The binder covers a long loop near the N-terminus of the phosphohistidine phosphatase SixA from Actinomycetota, together with the helical surface beside it. The loop is rich in proline, while the helices present leucine, arginine and glutamate side chains.

Target sequence: MQLYLVRHAEATPGDPDELRPLSDEGREQARELGERLRADGVAPDVVLTSPLLRARETGEALARATGARYEADARLAPGATVETVKEAVSGRGERVVVVGHQPDCGRIAATLGGGEEPRFPAAGMVVLQL

The binder is an antibody Fv, starting from: VH: QVQLVQSGAEVKKPGSSVKVSCKASGYTFTRHLIHWVRQAPGQGLEWMGIIDAKFGLTYYNQRFKGRVTITADESTSTAYMELSSLRSEDTAVYYCARINGGLQGFAYWGQGTLVTVSS VL: DIVMTQTPLSLSVTPGQPASISCRSSQSALSSRGEYFLHWYLQKPGQSPQLLIYKASNRASGVPDRFSGSGSGTDFTLKISRVEAEDVGVYYCMQNVKTPPTFGQGTKLEIK

A model of the two together, with the target as the first chain:
Amino acid sequence: MQLYLVRHAEATPGDPDELRPLSDEGREQARELGERLRADGVAPDVVLTSPLLRARETGEALARATGARYEADARLAPGATVETVKEAVSGRGERVVVVGHQPDCGRIAATLGGGEEPRFPAAGMVVLQL
Amino acid sequence: QVQLVQSGAEVKKPGSSVKVSCKASGYTFTRHLIHWVRQAPGQGLEWMGIIDAKFGLTYYNQRFKGRVTITADESTSTAYMELSSLRSEDTAVYYCARINGGLQGFAYWGQGTLVTVSS
Amino acid sequence: DIVMTQTPLSLSVTPGQPASISCRSSQSALSSRGEYFLHWYLQKPGQSPQLLIYKASNRASGVPDRFSGSGSGTDFTLKISRVEAEDVGVYYCMQNVKTPPTFGQGTKLEIK
Repeated sequence: MQLYLVRHAEATPGDPDELRPLSDEGREQARELGERLRADGVAPDVVLTSPLLRARETGEALARATGARYEADARLAPGATVETVKEAVSGRGERVVVVGHQPDCGRIAATLGGGEEPRFPAAGMVVLQL
Repeated sequence: QVQLVQSGAEVKKPGSSVKVSCKASGYTFTRHLIHWVRQAPGQGLEWMGIIDAKFGLTYYNQRFKGRVTITADESTSTAYMELSSLRSEDTAVYYCARINGGLQGFAYWGQGTLVTVSS
Repeated sequence: DIVMTQTPLSLSVTPGQPASISCRSSQSALSSRGEYFLHWYLQKPGQSPQLLIYKASNRASGVPDRFSGSGSGTDFTLKISRVEAEDVGVYYCMQNVKTPPTFGQGTKLEIK
């Protein structure tokens, strides 16, 4: 399985944290990432997201651009690990997009890639093998 | 431009429920949150809760726990606030409001809906 | 909840004279991004509130430059350099740095 691990796009500040929406810049970031996936011929079987609004909005934009379906999964909330990601993606296809948070994304990528923790900007993505 | 138009005034008996509507126009409804705020006669403003119009995620002021339900209908660009088990203290003008992105303040307000609770 | 305290609660001003309204929050209104999420509204008689000042010191679109906001931390001030008849109403400060958003009690401004 290929895992497309994505950090949510830029969000507005505010409270409650779980309802912080994407900023205007964040919406453009998510749109651009989705168009890159589509242009590269990436056809995800599913886009899974953290339940937080900023991750859902990012994932919806990626799903819309690629024709994939979208689903929120509580195991991808802040605090996600390699183990919770493996549980969430189990049986979900051969190409799965996961939208999550820092610092989780960087730590997961380092663990799965066996190297240094990559930088994960807003709407950043790393492709990993599971 | 951005408009929030609310349903008309209502008179209710104690123990009943009221459902106030807020129809949005002039912007992409699913890209913004709708807040609800009330104002008792001669009193200040009290925040009630918020809804995300796309996914229906809500957060309520604990003061109203169990009595407030906020919903949104994407197909009609309309948010709703329902307050149940009404008491005389719930007599107020009810507003919907929206933040303008980078401003973080409530830049857009509905015209208000007077709900009177009397026996 | 963050308590917002306005002073004075009532203000009577001769036209052309300045007015000043204080707002104190029980906790800092500073967001994680270094901006103060402290806003001012005017509610004119019979109308909905309207945004005057956002993020402590920025005038909303269409607000005359006789209105200014200042402050930091927990202490904020709204000033009107020369009060006009159209400025009558109730002024509210609000924070939304922390849920629930909370308003001050309001300051009623009247013309002498």

Nothing here comes from measurement; all structures and effects are predicted. Binder residues are marked VH or VL, and unmarked residues belong to the target. Numbering is sequential along each chain and follows no antibody scheme. Each step edits the incumbent, the best design so far.

## Step 1: VH F55D and VL K98H

VH F55D replaces a CDR-H2 ring that lies against Leu53, Arg56, Glu57, Glu60 and Tyr70. VL K98H changes a CDR-L3 lysine that only grazes Asp15. Together, the edits are predicted to weaken binding greatly. The variant has no reliable pose. Putting a carboxylate near two target glutamates is a plausible cause, but the two edits are not separated.

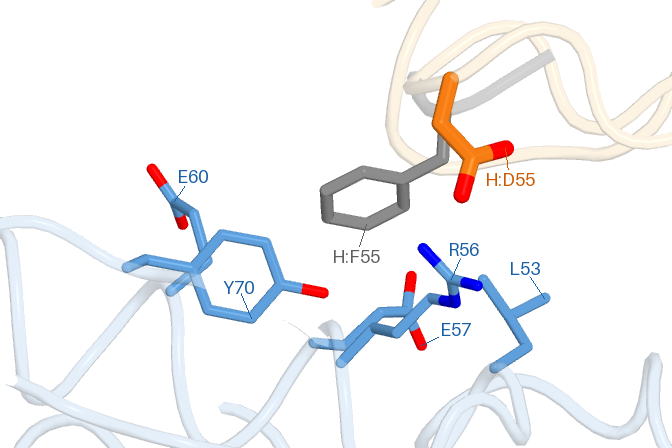
VH F55D laid onto the incumbent's pose, with the old side chain gray, the new one orange, and target Leu53, Arg56, Glu57, Glu60 and Tyr70 blue. Each close-up shows one of several predicted models, with close polar atoms joined by dashes; only those that persist from model to model count as bonds in the text.

## Step 2: VH L33G

VH Leu33, in CDR-H1, rests on Pro21 of the target loop. When L33G is introduced, the modelled complex is far weaker. The binder can no longer be placed with confidence. Removing the side chain probably leaves a gap and makes the CDR more flexible.

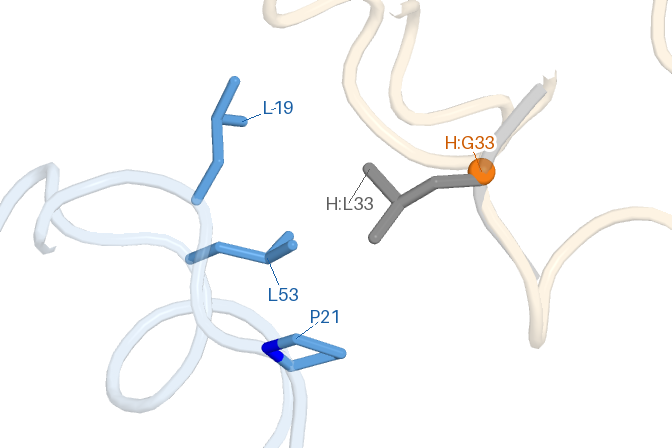
VH L33G on the incumbent's pose, beside target Leu19, Pro21 and Leu53.

## Step 3: VH Y59V and VH Q104H

VH Tyr59, in CDR-H2, contacts Pro16, and VH Gln104, in CDR-H3, brushes Pro13. With Y59V and Q104H introduced, predicted affinity falls sharply. The valine touches Pro16 and Leu19 and the histidine sits against Pro13, so the contacts do not explain the drop. Aromatic rings stack well on proline, which valine may fail to reproduce, though either edit could be responsible.

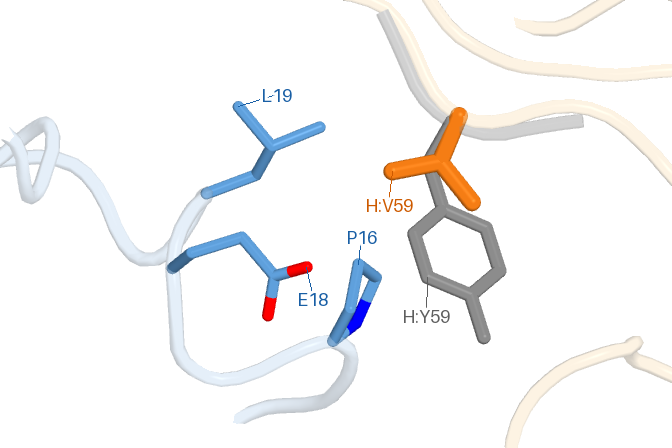
VH Y59V with target Pro16, Glu18 and Leu19.

## Step 4: VH F55I

VH F55I puts a branched aliphatic side chain where the ring meets Tyr70 and the helix from Leu53 to Glu60. This edit is expected to weaken binding severely. No dependable pose emerges. Hydrophobicity alone seems insufficient here, and the site probably needs the reach and flat face of phenylalanine.

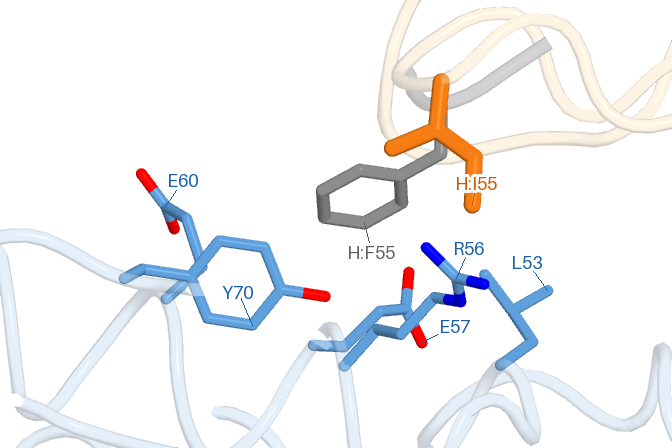
VH F55I on the incumbent's pose, among target Leu53, Arg56, Glu57, Glu60 and Tyr70.

## Step 5: VL T99N

VL Thr99, in CDR-L3, touches Pro16 and hydrogen bonds with Asp15 through both backbone and side-chain atoms. When T99N is introduced, the predicted complex is much weaker. Its geometry is too uncertain to assign contacts. Asparagine is also polar, but its polar atoms sit farther out and may miss the positions that Asp15 requires.

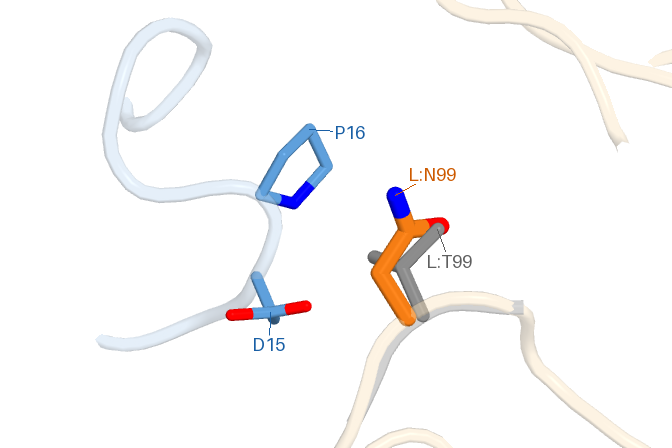
VL T99N on the incumbent's pose, next to target Asp15 and Pro16.

## Step 6: VH Y59N

VH Y59N exchanges the ring on Pro16 for a small amide. With this edit alone, computed affinity drops steeply. The asparagine still reaches Pro16, but VL Arg33 loses its hydrogen bond to the Ala11 backbone. The tyrosine may therefore help seat the target loop as a whole.

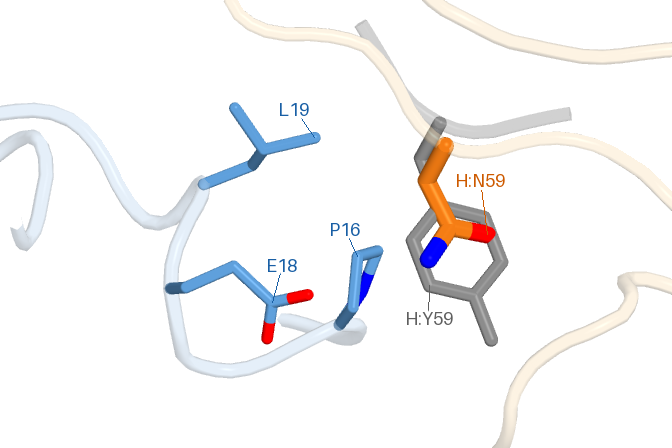
VH Y59N with target Pro16, Glu18 and Leu19.

## Step 7: VH Y59E

VH Y59E substitutes an acid for the same tyrosine on Pro16. The edit is predicted to weaken binding by a wide margin. There is no trustworthy pose to inspect. Besides losing the ring, the binder brings negative charge toward a loop that carries Asp15 and Glu18, which may add repulsion.

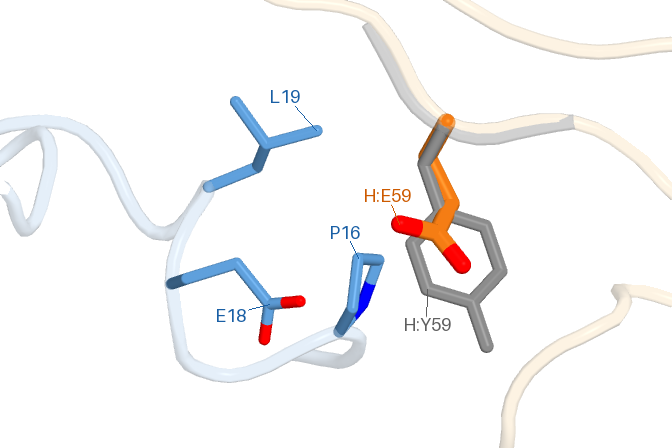
VH Y59E on the incumbent's pose, near target Pro16, Glu18 and Leu19.

## Step 8: VL P101Y

VL Pro101, in CDR-L3, makes no consistent contact with the target. When P101Y is introduced, the modelled complex is tighter, and the variant becomes the incumbent. The tyrosine hydrogen bonds to the backbone of Asp15. Its length probably bridges a gap that proline cannot, adding a hold on the residue that VL Thr99 already engages.

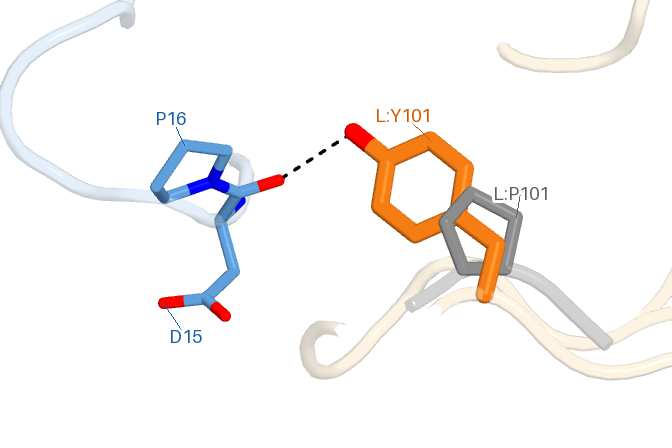
VL P101Y with target Asp15 and Pro16.

## Step 9: VH R31Y

In the incumbent, VH Arg31 of CDR-H1 holds its positive charge close to that of Arg27 on a target helix. With R31Y introduced, predicted affinity rises, and the edit is carried forward alongside VL P101Y. VH Tyr31 lies against Arg27 and hydrogen bonds to it through its own backbone. The arginine makes both contacts in the starting design too, so relief of charge repulsion is a likely part of the gain.

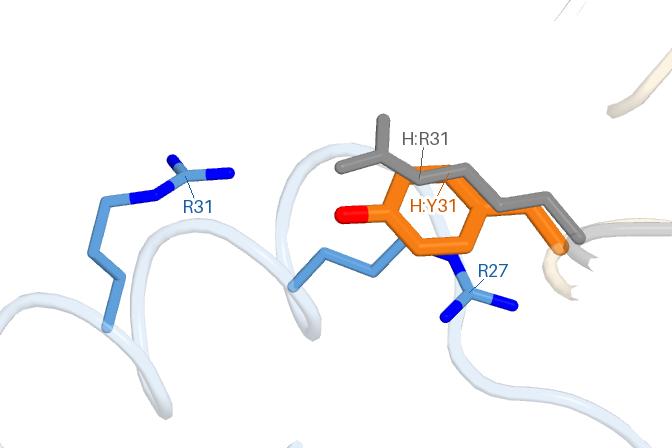
VH R31Y with the target's Arg27 and Arg31.

## Step 10: VH Y59K and VL K98Y

VH Y59K replaces the tyrosine on Pro16, and VL K98Y replaces the lysine at the edge of Asp15. The pair is computed to weaken binding heavily. VH Lys59 keeps contact with Pro16 and VL Tyr98 meets Gly14, but the binder shifts. VH Asp52 trades Leu53 for Leu19 and a salt bridge with Arg56, and VH Phe55 picks up Ala72, while VH Tyr31 loses its hold on Arg27. The new contacts apparently do not repay the losses, and neither edit can be blamed alone.

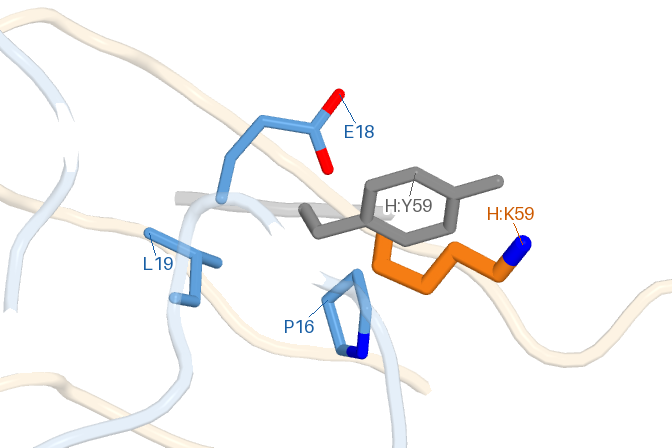
VH Y59K with target Pro16, Glu18 and Leu19.

## Step 11: VH L33N and VH G101L

VH Leu33 sits on Pro21, while VH Gly101, in CDR-H3, has no stable partner on the target. When L33N and G101L are introduced, the predicted complex is tighter, and both edits join the incumbent. VH Asn33 hydrogen bonds to the Leu19 backbone, and VH Leu101 rests against Thr12. VH Asp52 also gains contact with Leu19 and is no longer close to the like charge of Glu57. Any of these changes could contribute, so the credit belongs to the pair.

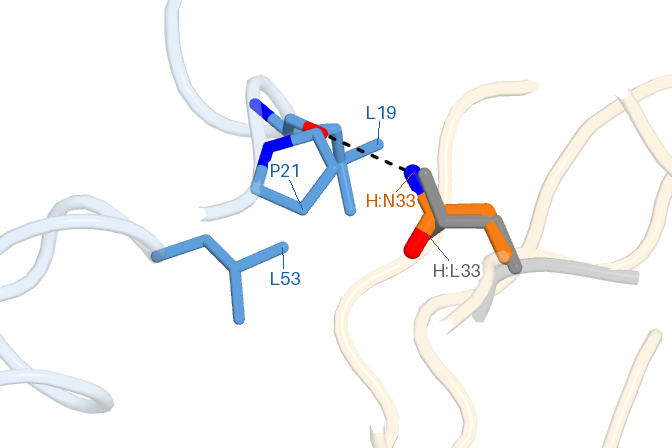
VH L33N with target Leu19, Pro21 and Leu53.

## Step 12: VH N33Y and VL V97I

VH Asn33 bonds to the Leu19 backbone, and VL Val97, in CDR-L3, skims Asp15. With N33Y and V97I introduced, expected affinity falls a long way. No convincing pose results. Tyrosine may be too large for a space that accepts leucine or asparagine, although the VL edit may also matter.

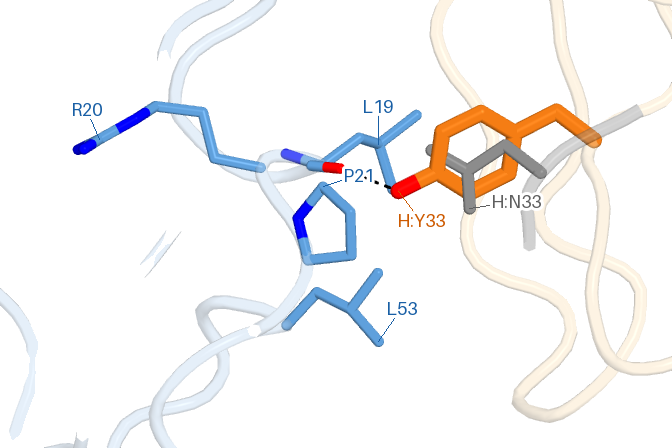
VH N33Y with target Leu19, Arg20, Pro21 and Leu53.

## Step 13: VL T99Q

VL T99Q lengthens the residue that hydrogen bonds to Asp15 and nestles against it and Pro16. The edit is predicted to weaken binding greatly. Glutamine retains only the Pro16 contact. Elsewhere, VH Asp52 leaves Leu19 and VL Arg33 loses its bond to the Ala11 backbone. As with asparagine, a longer amide seems unable to stand in for the compact hydroxyl of threonine.

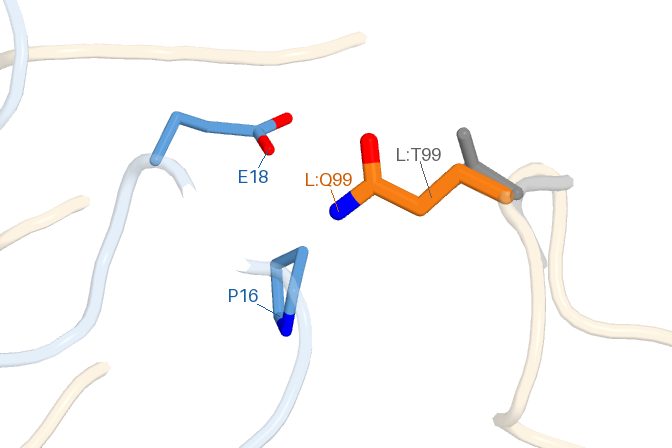
VL T99Q with target Pro16 and Glu18, the incumbent laid onto the variant's pose.

## Step 14: VH F55R

VH Phe55 now contacts Leu53, Arg56, Glu57 and Tyr70. When F55R is introduced, the computed complex is far weaker. The binder's placement is again uncertain. Despite the nearby glutamates, arginine probably fits the ring's site poorly and may be repelled by Arg56.

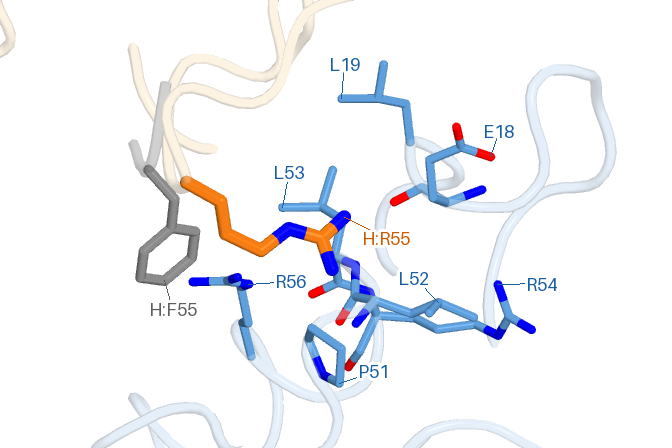
VH F55R on the incumbent's pose, with target residues including Leu19, Leu53, Arg54 and Arg56.

## The best design and what the target wants

The best design is the incumbent from step 11, which carries VH R31Y, L33N and G101L and VL P101Y. It is predicted to bind far better than the start, and its interface is modelled with confidence.

Final sequence: VH: QVQLVQSGAEVKKPGSSVKVSCKASGYTFTYHNIHWVRQAPGQGLEWMGIIDAKFGLTYYNQRFKGRVTITADESTSTAYMELSSLRSEDTAVYYCARINLGLQGFAYWGQGTLVTVSS VL: DIVMTQTPLSLSVTPGQPASISCRSSQSALSSRGEYFLHWYLQKPGQSPQLLIYKASNRASGVPDRFSGSGSGTDFTLKISRVEAEDVGVYYCMQNVKTPYTFGQGTKLEIK

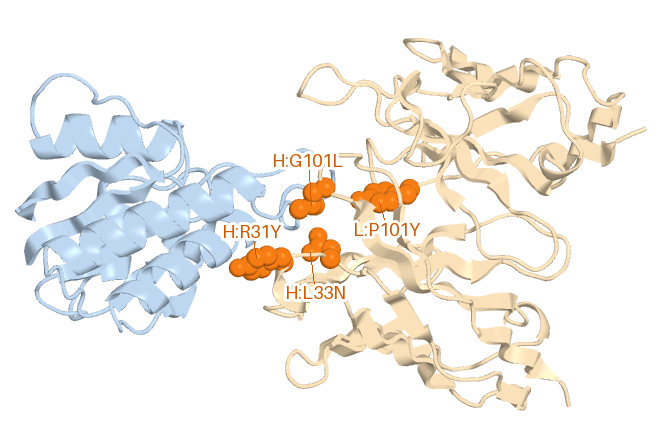
The final complex, with the target pale blue, the binder pale orange and the side chains that differ from the start as orange spheres.

The predictions favor three anchors: phenylalanine at VH 55 against the Leu53 helix and Tyr70, tyrosine at VH 59 on Pro16, and threonine at VL 99 bonded to Asp15. Around them, they favor a tyrosine at VL 101 that reaches the Asp15 backbone and an uncharged ring at VH 31 beside Arg27. Asparagine at VH 33 and leucine at VH 101 are favored as a pair, engaging the loop at Leu19 and Thr12.

The same predictions argue against replacing the rings at VH 55 and VH 59 with aliphatic or charged side chains, and against amides at VH 59 or VL 99. They also disfavor positive charge next to Arg27, glycine at VH 33 and, less certainly, a bulky ring at VH 33.